The target was Lipoprotein, or possibly one domain of it: MSSGTGITDADGHPVTVTVTPATPGEDPASALRIGIRRTPPAGEHVWSCTPEAARELAAGLLRAAEEAENAPAGRPVTVEAGRLRRGDVRDGDRAMTVESVRTDGSTVHVTWKSGAGRSWTQAYAADAAITLKRRLPEGR

The starting design was a 66-residue minibinder: QPILVFENDEAFGRYAVAYDREYRRRLNSGEGVSKEETEFLLDLIDFGRGFFKTNPTVAEILKQVQ

A model of the two together, with the target as the first chain:
């Protein structure tokens, strides 16, 4: 009920998300629209799209919010060990950062650096699941 | 100083147990431990958190530390 309420634009106007039938005469089952409604005092603004476009927009909004917050500590992300990169941070209460990765066939040797500054290397199967805090490189 | 290399989760757990035992021995004997040694023990425990389901030795370490 209240889980979607409270969204406002930068001007403080309410923003709601709706599912509505298409214009009269269209097939309702194939023509549902996702509406984004903004209701300032001077009038209502509605932007609408297909469900597919709505999914693309949602993905873009999530990426933009992450960038704006500059917060790599969102929901943990699971990756294969073979896809680890220097600078990746393991999910956990303490910082464990990938210092280096060396691949040897189907085995990867990951060197972790702890918050205390010490390092150790651990072998993983290349397809082993590793959970990370998300951290986006700043171009380095 | 030798680079720490672990070929699997159990090897890591064995190292963490040995580290914890030496840490506690030094505390109990009055030799003392450094802040860096304490922080590293905490790092070892947090890194090993996923071992609880598959390695009782690491789970025992976490009980002994906290």
């Amino acid at each position: 009920m209240s889980s979607g309420t409270g969204i406002t634009d930068a001007d403080g106007h309410p923003v709601t998300v709706t599912v509505t039938p298409a214009t009269p005469g269209e097939d309702p089952a194939s023509a549902l629209r996702i509406g984004i409604r903004r209701t300032p005092p001077a009038g209502e603004h509605v932007w609408s799209c297909t469900p597919e476009a709505a999914r693309e927009l949602a993905a873009g909004l999530l990426r933009a919010a992450e960038e704006a917050e500059n917060a790599p500590a969102g929901r943990p992300v699971t990756v294969e060990a073979g896809r680890l990169r220097r600078g990746d941070v393991r999910d956990g209460d303490r910082a464990m950062t990938v210092e280096s990765v060396r691949t040897d066939g189907s085995t990867v040797h990951v060197t972790w650096k702890s918050g205390a500054g010490r390092s150790w290397t651990q072998a993983y199967a290349a397809d082993a699941a590793i959970t990370l805090k998300r951290r986006l490189p700043e171009g380095r | 100083q030798p680079i720490l290399v672990f070929e699997n989760d159990e090897a890591f757990g064995r190292y963490a147990v040995a580290y914890d035992r030496e840490y506690r021995r030094r505390l109990n004997s009055g030799e003392g431990v450094s802040k860096e040694e304490t922080e590293f023990l905490l790092d070892l425990i947090d890194f090993g958190r996923g071992f609880f389901k598959t390695n009782p030795t690491v789970a025992e370490i976490l009980k002994q530390v906290q």

All complexes were computer models, and all binding outcomes were predicted from them rather than measured.

## Mutant 1: Asp43Ala

The Asp43Ala variant was dropped, as it was predicted to bind worse than the starting design. Asp43, on the binder's second helix, had formed a salt bridge with target Arg94, rested against Met96, and hydrogen-bonded to Ser114 and the Ala116 backbone. The mutant could not be placed reliably on the target, probably because a methyl group cannot supply those polar interactions.

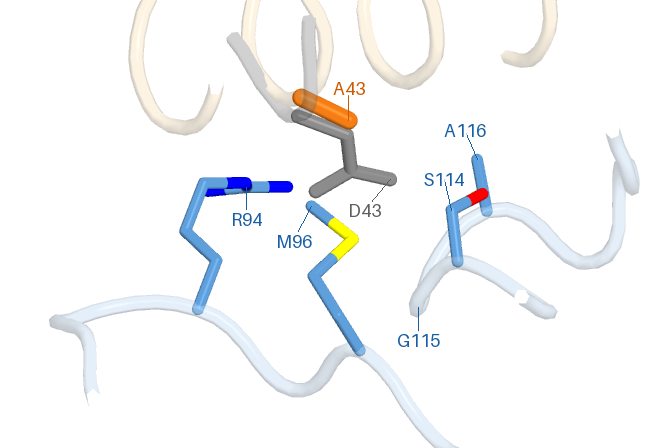
Asp43Ala laid onto the earlier pose, with the old side chain gray, the new one orange, and target residues including Arg94, Met96 and Ser114 blue. In every panel, a dashed line is a polar contact in that particular model; the discussion ignores those that don't recur across predictions.

## Mutant 2: Phe47Leu

With Phe47Leu present, the binder's hold was predicted to loosen. Phe47, a helical turn beyond Asp43, had nestled among target Arg90, Met96, Trp112 and Trp120. No dependable pose emerged with leucine, whose smaller, branched side chain may have fitted this largely hydrophobic patch less well than a flat ring.

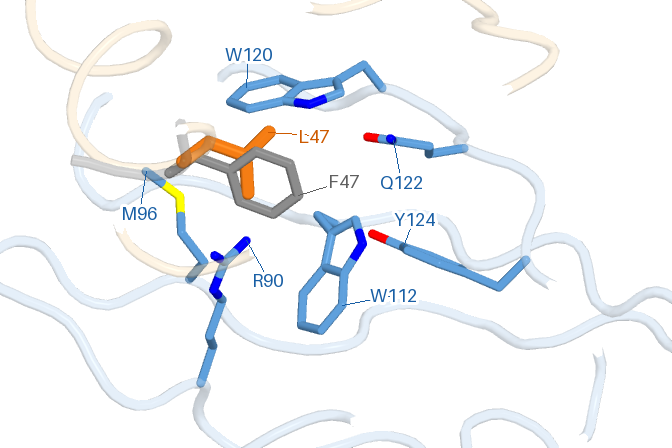
Phe47Leu beside target Arg90, Met96, Trp112 and Trp120.

## Mutant 3: Asp46Glu+Arg49Lys

For Asp46Glu+Arg49Lys, predicted affinity decreased. Binder Asp46 had paired with target Arg90 and hydrogen-bonded to the backbone of Asp93 and Arg94, while binder Arg49 had formed a salt bridge with target Asp93. Both edits preserved charge, yet the pose became uncertain, suggesting that side-chain length or shape mattered at one or both positions.

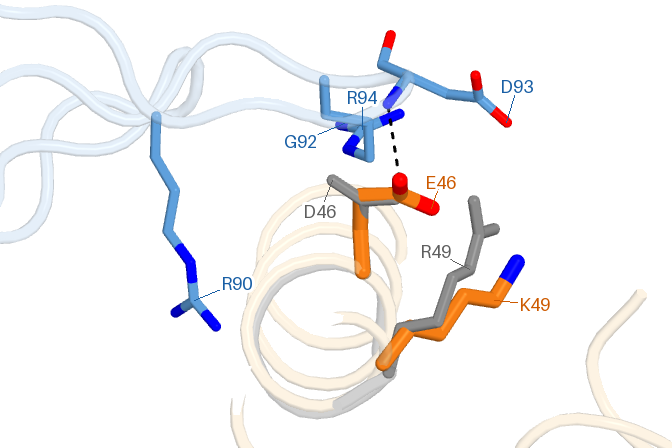
Asp46Glu+Arg49Lys with target Arg90, Gly92, Asp93 and Arg94.

## Mutant 4: Phe40Trp+Asp43Ala

The Phe40Trp+Asp43Ala variant was set aside for weaker predicted binding. Phe40, also on the binder's second helix, had lain against target Arg118 and Trp120, and the mutant's contacts could not be assigned. Asp43Ala had already been unfavorable alone, so the effect of the larger ring remained unknown.

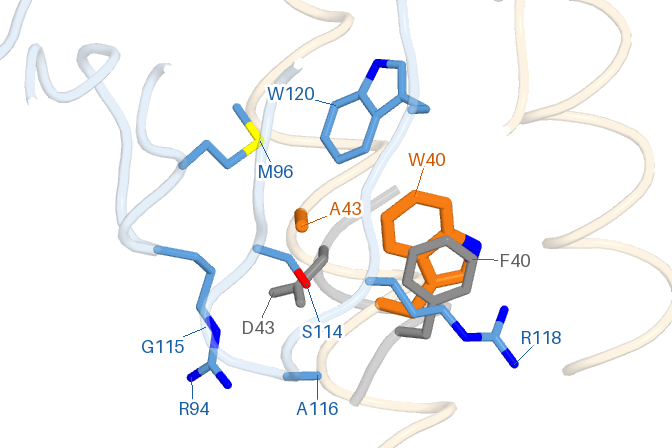
Phe40Trp+Asp43Ala near target Arg94, Ser114, Arg118 and Trp120.

## Mutant 5: Phe40Lys+Phe47Leu

With Phe40Lys+Phe47Leu in place, the modelled hold loosened. Both binder phenylalanines had touched target Trp120, and no clear binding mode remained without them. Lysine may have been repelled by target Arg118, but Phe47Leu alone could have accounted for the decline.

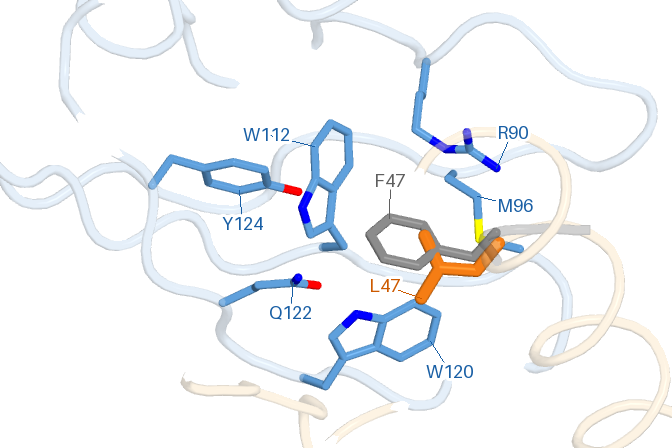
The Phe47Leu edit overlaid on the earlier pose, among target Met96, Trp112 and Trp120.

## Mutant 6: Leu4Pro+Phe12Met

After Leu4Pro+Phe12Met, computed affinity stayed about level, and the starting design remained the current lead. In the binder's N-terminal loop, Pro4 retained leucine's contact with target Trp120 and its backbone hydrogen bond to Thr121. On the first helix, Met12 only grazed target Gln122, whereas Phe12 had reached Trp120.

Elsewhere, binder Ile3 met target Ser119, and binder Tyr19 and Glu36 engaged target Arg118, while binder Arg49 lost its salt bridge. These gains and losses may have cancelled.

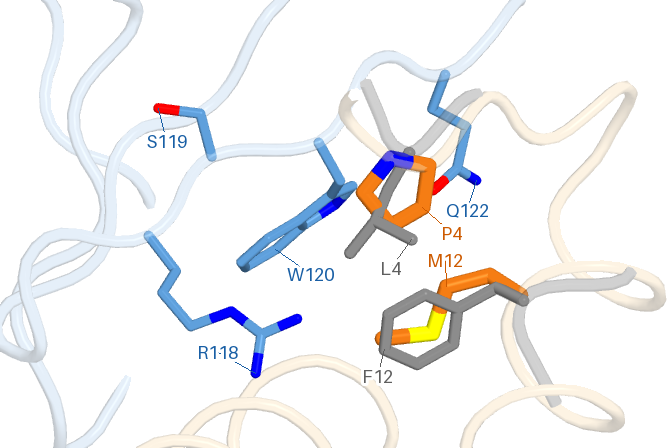
Leu4Pro+Phe12Met with target Arg118, Ser119, Trp120 and Gln122.

## Mutant 7: Leu4Pro+Phe47Gln

The Leu4Pro+Phe47Gln variant brought no clear predicted gain or loss and was not retained. Binder Pro4 again preserved leucine's contacts. Gln47 still touched target Met96 and Trp120 but gave up Arg90 and Trp112. Binder Ile3 gained contact with target Ser119 and Trp120, as did binder Glu36 with target Arg118, and the salt bridge from binder Arg49 disappeared. The added packing may have offset the missing ring, although glutamine was never tested alone.

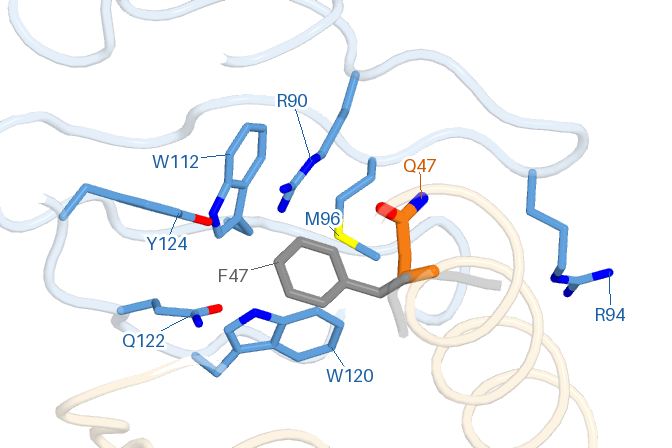
The Phe47Gln edit beside target Arg90, Met96, Trp112 and Trp120.

## Mutant 8: Phe40Asp

With Phe40Asp, the binder's grip was expected to slacken. The original ring had leaned on target Arg118 and Trp120. Aspartate could in principle pair with that arginine, but no trustworthy pose was found, suggesting that broad nonpolar contact served this site better than a complementary charge.

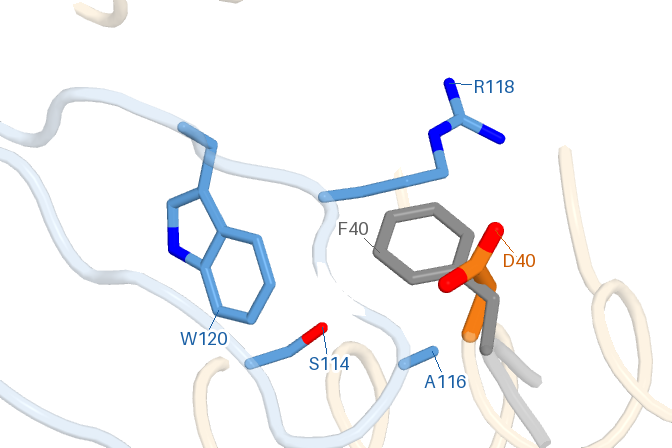
Phe40Asp superimposed on the earlier pose, near target Arg118 and Trp120.

## Mutant 9: Phe6Asp+Asn8Phe

For Phe6Asp+Asn8Phe, predicted affinity fell. Binder Phe6 had rested on target Trp120 while its backbone paired with Thr121 and Ala123 of the same target strand. Binder Asn8 had only brushed target Gln122. The mutant's placement was uncertain, and loss of the Phe6 ring was a plausible cause, though the edits were not separated.

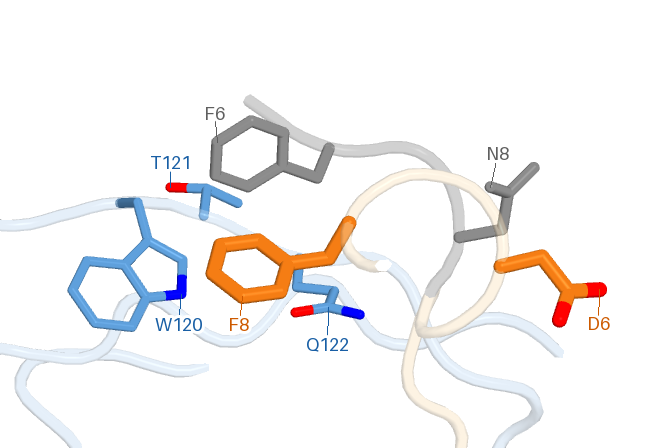
Phe6Asp+Asn8Phe laid onto the earlier pose, along target Trp120, Thr121 and Gln122.

## Mutant 10: Asn8Thr

The Asn8Thr variant was predicted to bind better and was kept as the current lead. Where asparagine had scarcely reached target Gln122, Thr8 hydrogen-bonded to it through the binder backbone, and neighboring Glu7 gained a hydrogen bond to target His109. Binder Phe12 lost its contact with target Trp120, and binder Arg49 its salt bridge. The β-branched threonine may have favored a loop shape better matched to the target strand.

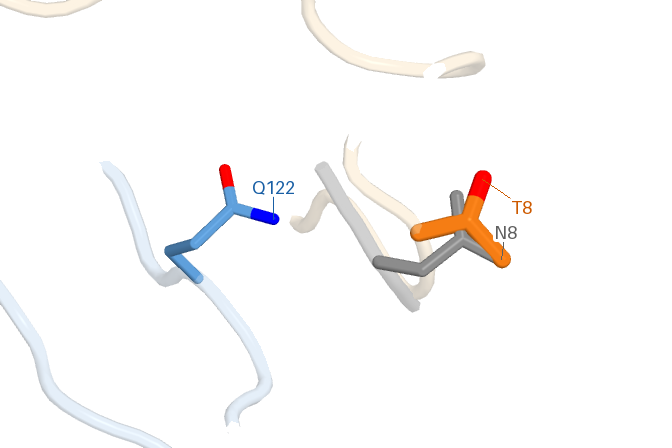
Asn8Thr beside target Gln122, with the old binder laid onto the new pose.

## Mutant 11: Glu7Ile

With Glu7Ile added to the current lead, the predicted hold loosened sharply. Isoleucine's side chain cannot replace the glutamate's hydrogen bond to target His109, and the model no longer settled on a pose. This suggested that the newly formed polar contact mattered.

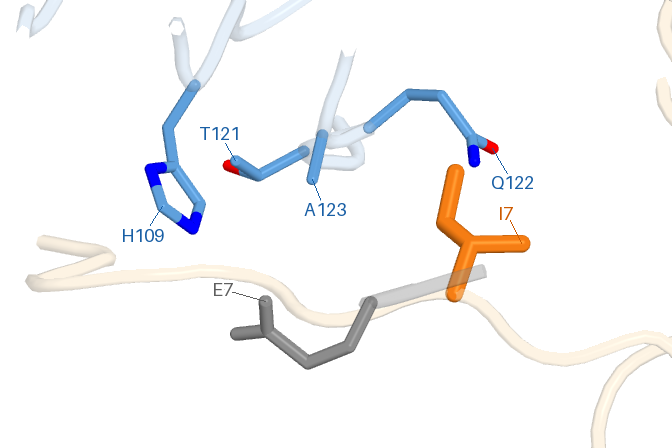
Glu7Ile overlaid on the earlier pose, near target His109, Thr121 and Ala123.

## Mutant 12: Phe47Ile

After Phe47Ile, computed affinity decreased greatly. In the current lead, the binder's ring had contacted target Arg90, Met96, Trp112, Trp120 and Gln122. Isoleucine, like leucine earlier, yielded no credible complex, consistent with a poor fit for branched aliphatic side chains here.

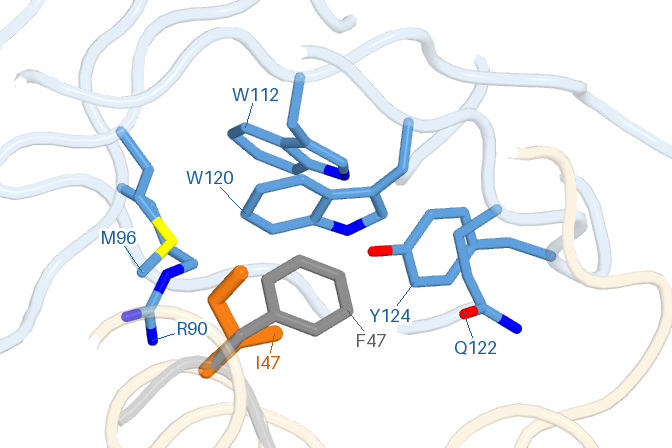
Phe47Ile placed on the earlier pose, among target Arg90, Met96, Trp112 and Trp120.

## Mutant 13: Asp9Pro+Gly50Asp

The Asp9Pro+Gly50Asp variant had stronger predicted binding and became the current lead, with Thr8 retained. Binder position 9, on the first helix, only skimmed target Gln122 before and after. On the second helix, Gly50 had hardly reached target Arg90, whereas Asp50 lay against it and formed a salt bridge. That charge pair was the more visible explanation, but proline might also have steadied the start of its helix, and neither edit was tested alone.

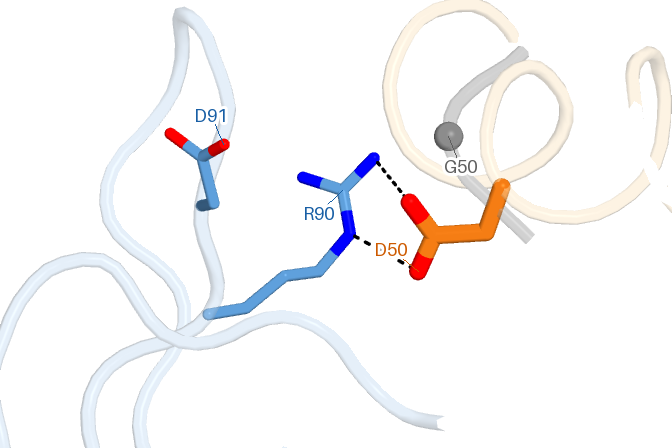
The Gly50Asp edit with target Arg90 and Asp91.

## Mutant 14: Phe47Tyr

With Phe47Tyr present, the binder's hold was predicted to weaken. Tyrosine kept the ring's packing and added hydrogen bonds to target Gln122 and Tyr124, so the contacts did not explain the loss. Stripping water from the hydroxyl may have cost more than those bonds returned.

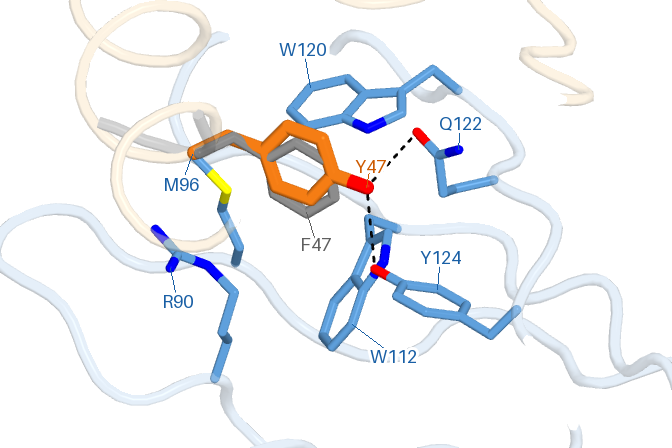
Phe47Tyr beside target Trp112, Trp120, Gln122 and Tyr124.

## Mutant 15: Leu4Pro

For Leu4Pro alone, expected affinity dropped far below that of the current lead. Binder Leu4 had touched target Trp120 and paired with the Thr121 backbone, and the mutant could not be positioned with confidence. Proline had been tolerated in mutants 6 and 7, so its effect apparently depended on the rest of the binder sequence.

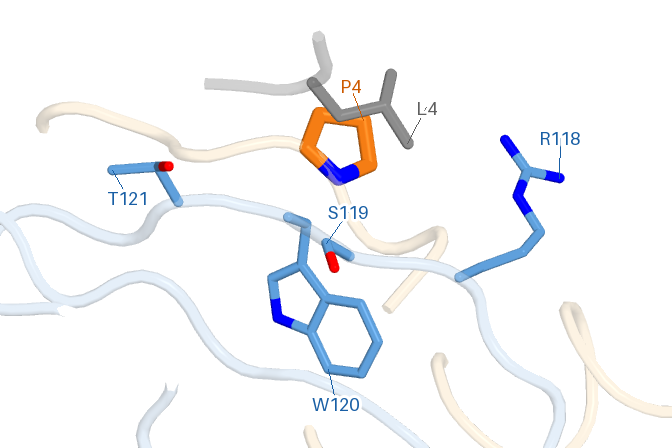
Leu4Pro laid onto the earlier pose, along target Ser119, Trp120 and Thr121.

## Mutant 16: Phe12Met

The Phe12Met variant was predicted to bind better and was carried forward as the current lead. Both old and new binder residues made only glancing contact with target Gln122, leaving the gain unexplained by the interface. The same edit had shown no benefit alongside Leu4Pro in the starting design.

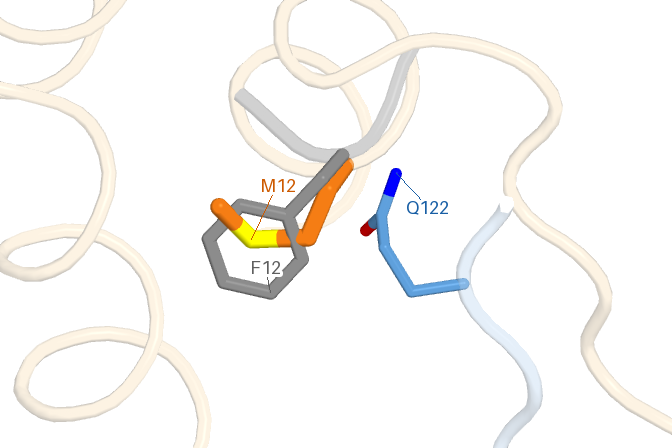
Phe12Met near target Gln122.

## Mutant 17: Glu39Lys

With Glu39Lys in place, the modelled hold became far weaker. Binder Glu39 had formed a salt bridge and a backbone hydrogen bond with target Arg94, and had touched Ala116. No reliable pose survived the charge reversal, which probably turned attraction to the arginine into repulsion.

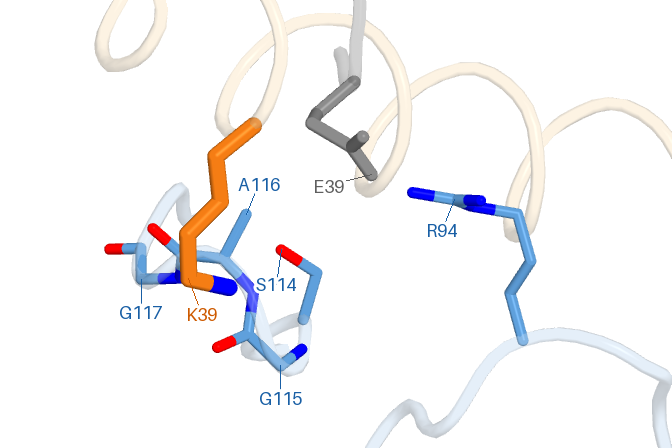
Glu39Lys superimposed on the earlier pose, near target Arg94 and Ala116.

## Mutant 18: Asp43Gly

After Asp43Gly, predicted affinity fell steeply. The binder's aspartate had paired with target Arg94, hydrogen-bonded to Ser114 and touched Met96 and Trp120. As with alanine, the complex was left unresolved, again pointing to the missing carboxylate. Glycine may also have destabilized the helix.

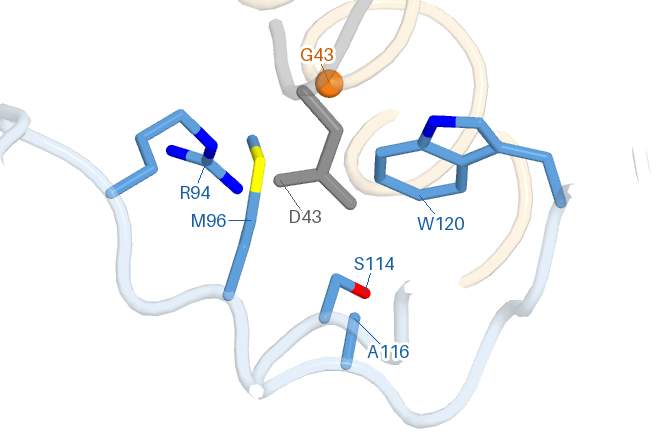
Asp43Gly overlaid on the earlier pose, with target Arg94, Met96, Ser114 and Trp120.

## The final design and what the predictions favored

The best design was mutant 16, which carried Asn8Thr+Asp9Pro+Phe12Met+Gly50Asp and was predicted to bind far better than the start: QPILVFETPEAMGRYAVAYDREYRRRLNSGEGVSKEETEFLLDLIDFGRDFFKTNPTVAEILKQVQ

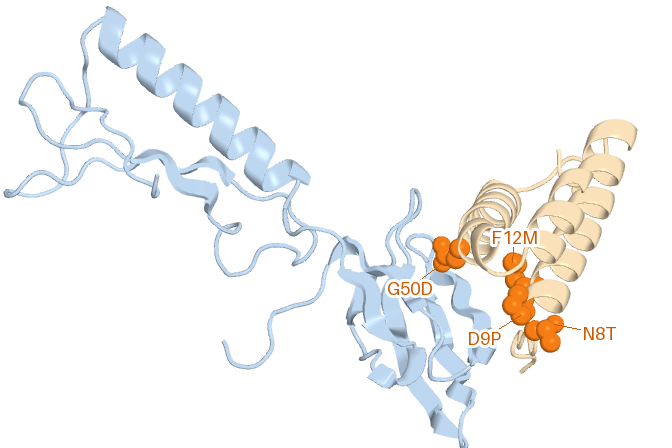
The final complex, with the target pale blue, the binder pale orange, and side chains that differ from the start as orange spheres.

The final interface was modelled with confidence and had two parts. In the first, the predictions favored a binder loop whose backbone paired with target Thr121 and Ala123. Hydrophobic Leu4 and Phe6 covered target Trp120, Glu7 hydrogen-bonded to target His109, and threonine was preferred to asparagine at binder position 8. Nearby, Met12 helped with little direct contact.

In the second, they favored an acidic and aromatic helix face. Binder Glu39 and Asp43 paired with target Arg94, and binder Asp46 and Asp50 with target Arg90. Binder Phe40 and Phe47 lay against target Trp120, and binder Phe51 against target Gln122 and Tyr124. The salt bridge from binder Arg49 to target Asp93 came and went, and appeared less important.

Within the binder, the predictions argued against removing the carboxylate at 43, reversing the charge at 39, or placing isoleucine at 7, aspartate at 40, or leucine, isoleucine or tyrosine at 47. Proline at 4 was risky, and even charge-preserving edits at 46 and 49 were unfavorable together.